The target is a sensor histidine kinase from Massilia sp. Root133, possibly just one domain of it: MLALRIEAELLAGRTQGTHNHLNTRARYTLQQIDTTIRSVRQIINDLRPTVLDLGLSAAVEWQVNQFQRRTGIQCDIQDDHGEIALPDHCATAFFRILQESLTNIVRHANATRVKVELRLNGDWLSLTVTDNGCGLPPGGRSKYGSFGLVGIEERIVILGGTCTVFSEPGGGTTVTVSAPVIGGPEPVLSQEQEQGAGSAVI

The starting binder is a nanobody, numbered sequentially along its chain: EVQLVESGGGLVQAGGSLRLSCAASGSTFSRSAVGWYRQAPGKQRVVVASIDPAGVTDYSNSVKGRFTISRDNAKNTVYLQMNSLKPEDTAVYYCWLKTPGGEDYWGQGTQVTVSS

The predicted pose of the binder on its target:
Amino acid sequence: MLALRIEAELLAGRTQGTHNHLNTRARYTLQQIDTTIRSVRQIINDLRPTVLDLGLSAAVEWQVNQFQRRTGIQCDIQDDHGEIALPDHCATAFFRILQESLTNIVRHANATRVKVELRLNGDWLSLTVTDNGCGLPPGGRSKYGSFGLVGIEERIVILGGTCTVFSEPGGGTTVTVSAPVIGGPEPVLSQEQEQGAGSAVI
Amino acid sequence: EVQLVESGGGLVQAGGSLRLSCAASGSTFSRSAVGWYRQAPGKQRVVVASIDPAGVTDYSNSVKGRFTISRDNAKNTVYLQMNSLKPEDTAVYYCWLKTPGGEDYWGQGTQVTVSS
């Protein structure tokens, strides 16, 4: 895809101002290439992140480090849930919620510090993402300008959990999601010994 | 379907304390986020404090260190202990509940008045 984009960009450069019809065709081709690249990136982002093979705690640490390197925003982690085995769909949902929360901070908060907290209390896992940014205006809650918050709510509701947003103008934003994490079986490797005959279940 | 009934409001002098209570009907309380909002005269309703099913609490900056939210799942009740009250805390206080399905429920409100 990159090679095609380079050739189309060169053609657009060579035809600018001299061959208007060809230049128009070349720029249209660039636009189609860029649309395709965006579509492929979107499909990849909907897949389970491979970093989750290391567990949710490691994935969160990796994501926070990447965020800090990319943005220069100082980000602190507090993780006291330990290395608890989670169902894959729970771990994926919490990781995607973290990604959306961090994206919202970059887009809206003008923050200089972020805190990410991962806590287990009884059967409930919570993720809290706090920024010191500008906060949401009083009328700017879930209804209207917060597509990332809608996605966060949709993901946690599927887990039987709740999402709360605590924000004041000039006082930063805190997004807390919590869901019941029913102690699941050990990773699939350990289940096969009970079934014999190589049958895998679930 | 969830009904919320607040109690414990009233008139208190600056520096005093009040404890608000909110009883919830139904079976979803223990899985719900709960909290308190307030509305001062001529102003919009704003969040004061919340506590989620995992016990995570949040407070507005104006009440942090003075107010304490807690919940009793056996009684389907959320509490707000308000200490060191200021005239600026004068408002109608609303109990709020958000179900796991994302539905919001509100109480009718209780008046808190702090005189100087």

All structures and effects described here are computed by a model and have not been checked by measurement.

What happens if the binder takes D52->E in CDR2 and T99->D in CDR3? The result is a large predicted loss. In the starting design, D52 hydrogen-bonds to S178 on a strand of the target, while T99 only grazes the target's T162. The variant has no reliable placement on the target. Glutamate keeps aspartate's charge but reaches one carbon further, which could spoil a closely fitted hydrogen bond, though the new charge at 99 may also contribute.

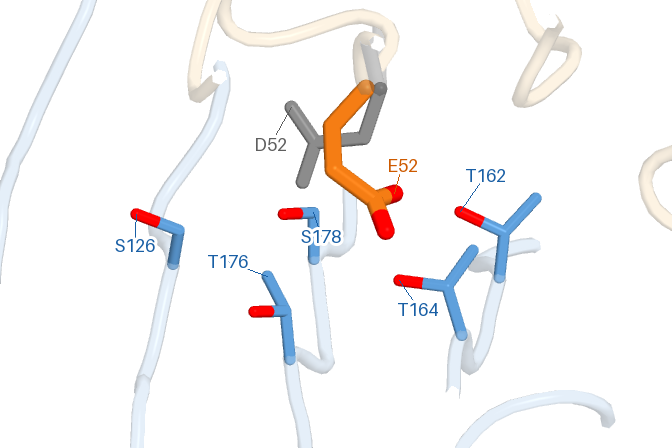
D52->E, overlaid on the parent's pose, near the target's S126, T162, T164, T176 and S178, with the old side chain gray, the new one orange and target residues blue. Here and below, any dashes link polar atoms that lie close in one sampled model; the text counts only contacts that most of the models share.

How does D52->S fare on its own? It is predicted to diminish binding sharply. The hydrogen bond to the target's S178 gives way to a complex the model cannot settle on. Serine can form hydrogen bonds too, but it is shorter and uncharged. With only one residue changed, this step suggests that the site depends on aspartate's particular reach and carboxylate group.

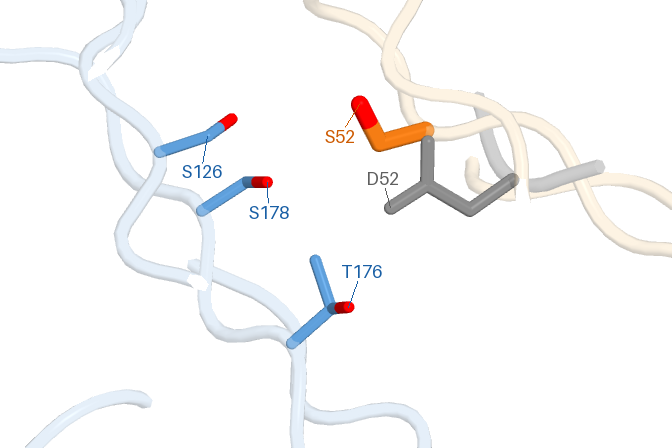
D52->S beside the target's S126, T176 and S178.

What about G55->R and D58->Q, both in CDR2? Together they bring a large predicted gain, and this design becomes the parent, the best so far on which later swaps are made. G55 brushed the target's N121, and R55 brushes R119 as well. D58 lay against the target's F166, and Q58 keeps that contact while extending to T174. In CDR3, the binder's K98 picks up a hydrogen bond to the backbone of the target's C163.

A longer, neutral amide plausibly suits an aromatic neighbor better than a carboxylate, which is costly to shield from water. Still, neither swap is tested alone, so the credit belongs to the pair.

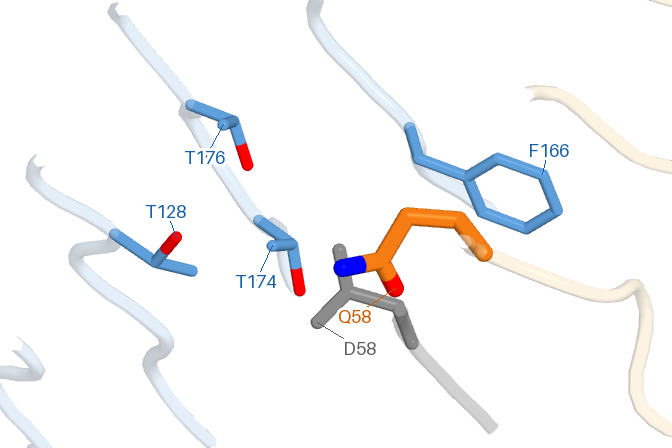
D58->Q among the target's T128, F166, T174 and T176.

What does V56->M do in the same loop? This swap is predicted to be harmful. V56 rests on the target's T176, whereas the long, flexible methionine lies against E117, R119 and S126. Its binder neighbors rearrange too: D52 trades the target's S178 for S126, A54 meets W124, and R55 makes a backbone hydrogen bond to R119. These new contacts apparently do not make up for the original fit of a compact valine and a well-placed D52. The parent stays.

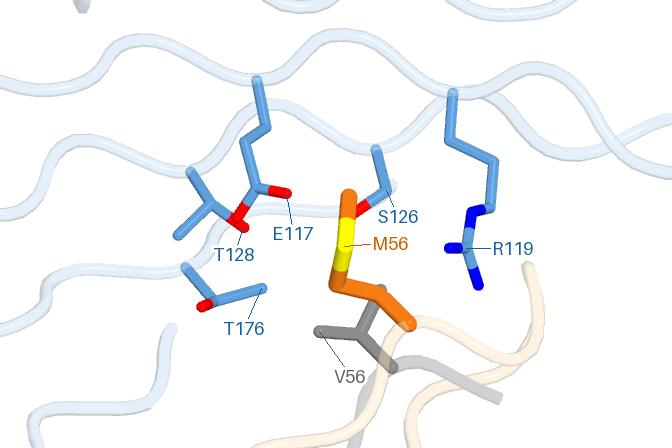
V56->M with the target's E117, R119, S126, T128 and T176.

How does CDR2 respond to P53->T with A54->W? The predicted loss is large. In the parent, P53 sits against the target's W124 and T162, and A54 makes a backbone hydrogen bond to N121. The variant cannot be positioned with confidence. Threonine gives up the ring that stiffens the loop, and tryptophan puts the largest side chain where there was only a methyl group. Either could upset the fit.

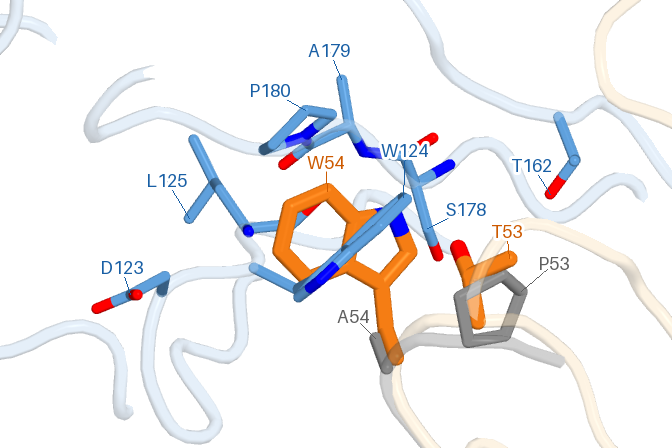
P53->T and A54->W, overlaid on the parent's pose, near the target's D123, W124, L125, T162, S178, A179 and P180.

What comes of pairing S50->D with D52->L in CDR2? Predicted binding falls steeply, again with no dependable pose. S50 had only a glancing contact with the target's F166, and aspartate would put a charge near that ring. Leucine is roughly the shape of aspartate but cannot make its hydrogen bond to the target's S178. The outcome fits a need for D52, although the swap at 50 may share the blame.

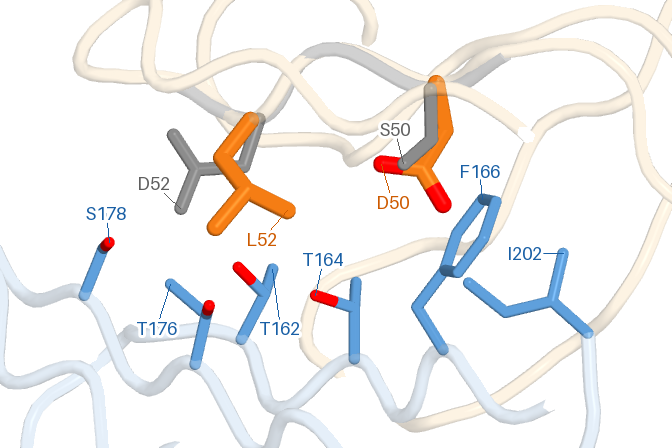
S50->D and D52->L, overlaid on the parent's pose, near the target's T162, T164, F166, T176, S178 and I202.

What if the binder takes A54->T and V56->I, each adding a little bulk? The pair is predicted to be very harmful. T54 keeps the backbone hydrogen bond to the target's N121, presses against N121 and W124, and adds a hydrogen bond to S126. But I56 leaves valine's place on T176 for R119, and the binder's K98 loses its bond to the C163 backbone. Extra contacts at one position need not improve a design. As with methionine, a larger residue at 56 accompanies the loss of the T176 contact, which may be part of the cost.

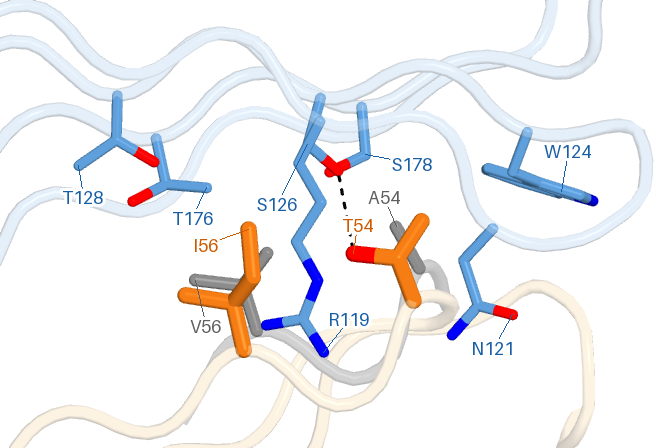
A54->T and V56->I amid the target's R119, N121, W124, S126, T128, T176 and S178.

What does A54->R do by itself? It causes a large predicted loss. Where alanine made a backbone hydrogen bond to the target's N121, arginine leaves the model without a convincing complex. Arginine has the same backbone atoms, so the trouble presumably lies in its long, charged side chain, for which this part of the interface seems to have little room.

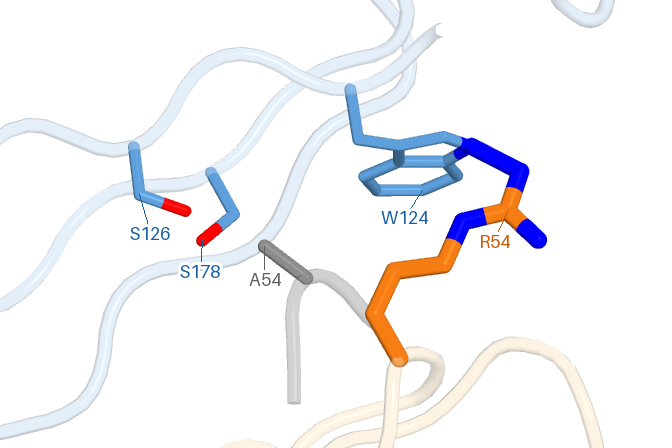
A54->R near the target's W124, S126 and S178.

How do R31->M in CDR1 and G102->P in CDR3 affect the design? They are predicted to be harmless, with no real gain, so the parent is kept. M31 lies against the target's W124 just as R31 did, suggesting that a long chain can serve there with or without a charge. G102 had no consistent contact, and P102 just reaches the target's E153. The binder's K98 loses its bond to the C163 backbone, so that bond appears dispensable, or its loss is offset here.

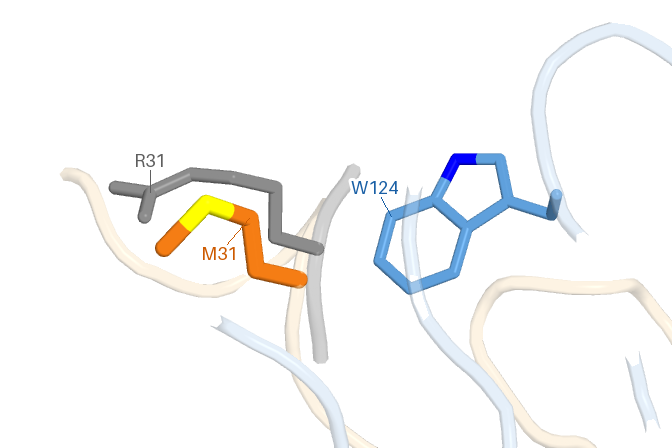
R31->M next to the target's W124.

What is the effect of K98->S in CDR3? It is predicted to diminish binding. K98 forms a salt bridge with E153, on a target helix, and a hydrogen bond to the backbone of C163, on a strand. Serine makes neither and only skims the target's T162. Lysine's length and positive charge likely matter because they let it reach an acidic side chain that a short hydroxyl cannot.

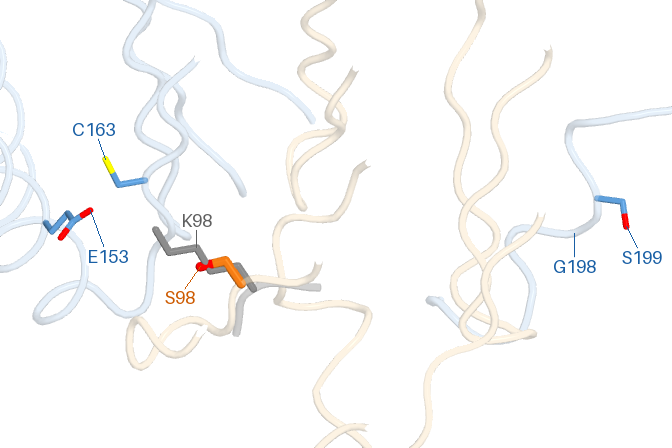
K98->S with the target's E153, C163, G198 and S199.

And G102->A, in the same loop? This swap is predicted to boost binding, and it is carried forward into a new parent. Glycine made no lasting contact, while alanine settles against the target's E153, the residue that the binder's K98 already engages. The methyl group probably fills a small gap. It may also steady CDR3, since alanine allows fewer backbone shapes than glycine.

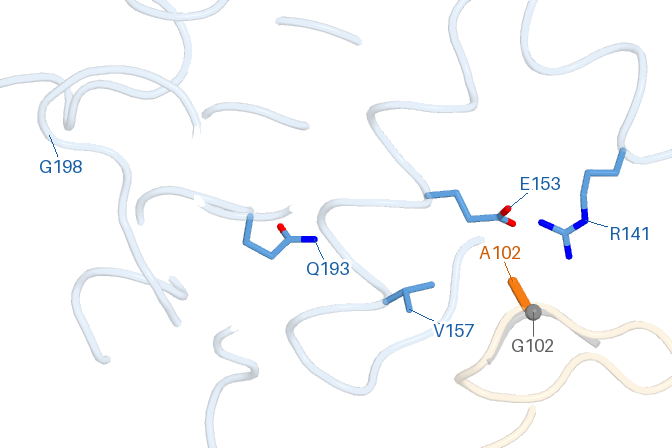
G102->A near the target's R141, E153, V157, Q193 and G198.

What follows from G101->R and D104->E, also in CDR3? They give a predicted gain, and both join the parent. Neither original residue held a contact with the target. Now R101 lightly touches the target's V157, and E104 comes just within reach of R141. The longer acid may benefit from that nearby positive charge, and replacing glycine may firm up the loop. Such faint contacts do not fully explain the gain, however, or show which swap supplies it.

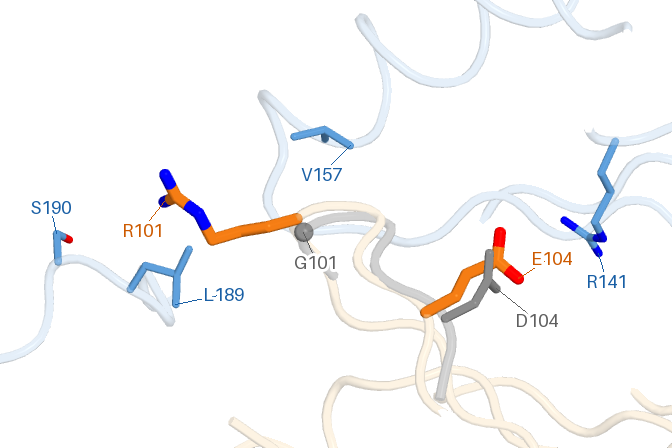
G101->R and D104->E near the target's R141, V157, L189 and S190.

How does Y59->L at the end of CDR2 turn out? Predicted binding is essentially unchanged, and the parent keeps its tyrosine. Both residues make only marginal contact with the target's F166. The aromatic ring and hydroxyl at 59 therefore seem to add little to the interface that leucine cannot supply.

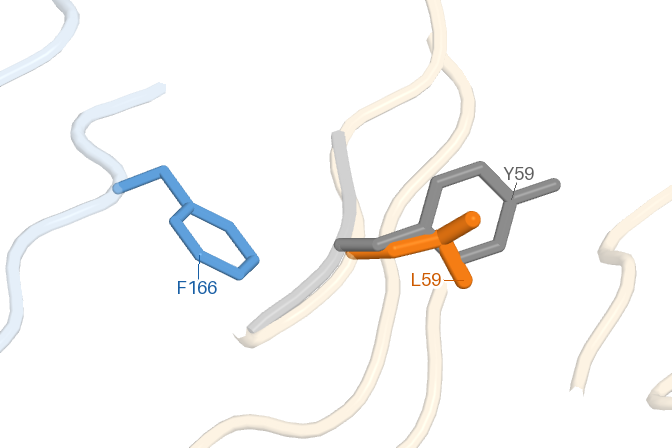
Y59->L beside the target's F166.

What about A54->S in CDR2 together with A102->V in CDR3? The combination is a predicted loss. S54 retains the backbone hydrogen bond to the target's N121 and adds a hydrogen bond to S178, while V102 rests on E153 as alanine did. The contacts alone do not account for the decline. Serine might compete with the binder's D52 for S178, or branched valine might fit less comfortably, but this step cannot separate the two.

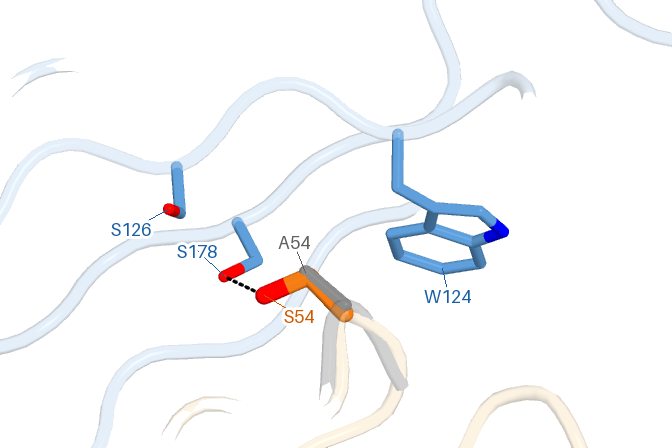
A54->S with the target's W124, S126 and S178.

How does CDR1 take R31->I and A33->Q? These swaps are predicted to diminish binding greatly. In the current parent, R31 lies on the target's W124 and forms a salt bridge with E186, whereas I31 merely grazes W124 and T162. A33 was just in touch with the target's T162 and T164, and Q33 presses against T164 and hydrogen-bonds to it. Meanwhile, CDR3 loses both the K98 bond to the C163 backbone and the A102 contact with E153.

Since methionine was tolerated at 31 in an earlier pair, the missing charge is unlikely to be the whole story. Isoleucine's shorter reach may matter, or glutamine's bulk may nudge CDR3 away.

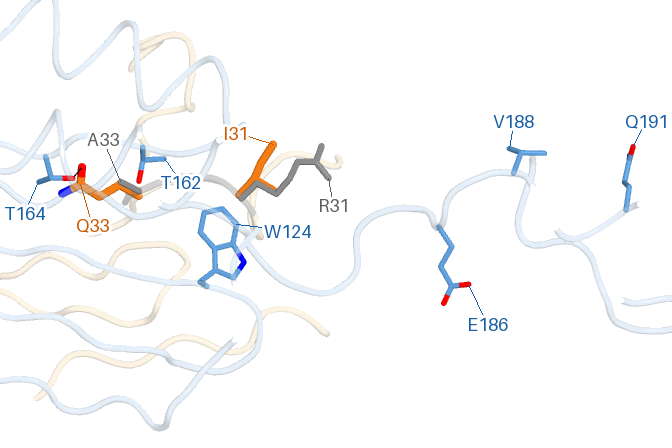
R31->I and A33->Q among the target's W124, T162, T164, E186, V188 and Q191.

What happens with T28->F in CDR1 and A54->Q in CDR2? The outcome is a large predicted loss. T28 had no regular partner, and F28 finds Q195 near the end of the target chain. Q54 leans on the target's W124 in place of alanine's backbone hydrogen bond to N121. The whole binder shifts, and its V56 comes off T176. This is consistent with crowding at 54, though phenylalanine could also be drawing the binder out of position.

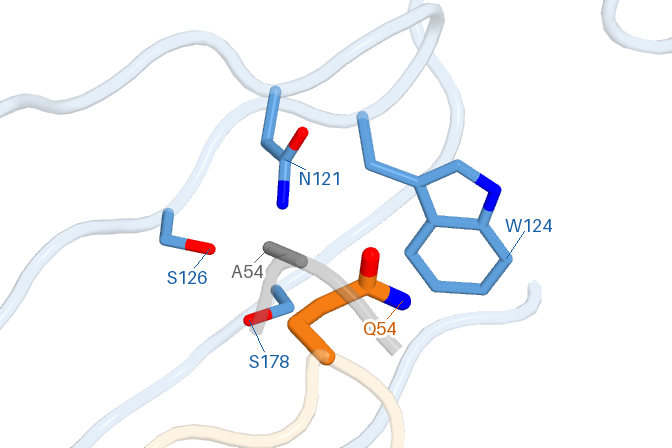
A54->Q near the target's N121, W124, S126 and S178.

The best design overall carries G55->R, D58->Q, G101->R, G102->A and D104->E. It has a confidently modelled interface and represents a large predicted gain over the start: EVQLVESGGGLVQAGGSLRLSCAASGSTFSRSAVGWYRQAPGKQRVVVASIDPARVTQYSNSVKGRFTISRDNAKNTVYLQMNSLKPEDTAVYYCWLKTPRAEEYWGQGTQVTVSS

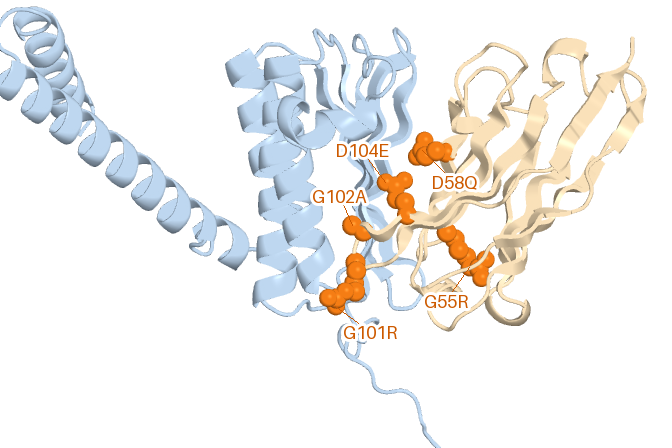
The whole final complex, with the target pale blue, the binder pale orange and side chains that differ from the start shown as orange spheres.

Against this target, the predictions favor a closely fitted CDR2 on the target's strands. That means aspartate at 52 to hydrogen-bond with S178, proline at 53 against W124 and T162, alanine at 54 with its backbone bonded to N121, and a compact valine at 56 on T176. Neutral glutamine at 58, lying on F166 and T174, is favored in combination with arginine at 55. In CDR1, a long side chain at 31 covers the target's W124, and arginine there also pairs with E186. The binder's framework adds V47 and S60 against F166, a backbone hydrogen bond from N61 to E168, and a hydrogen bond from Y37 to R141, though no step varies these positions.

In CDR3, the predictions favor lysine at 98 for the salt bridge to the target's E153, even with the like-charged R141 close by, and a small alanine at 102 against that same glutamate. R101 and E104 are predicted to be helpful as a pair at the edge of the interface. The changes to avoid are replacing D52, enlarging A54 or V56, and shortening K98. Every variant that does so is predicted to bind less well, even when it makes new contacts.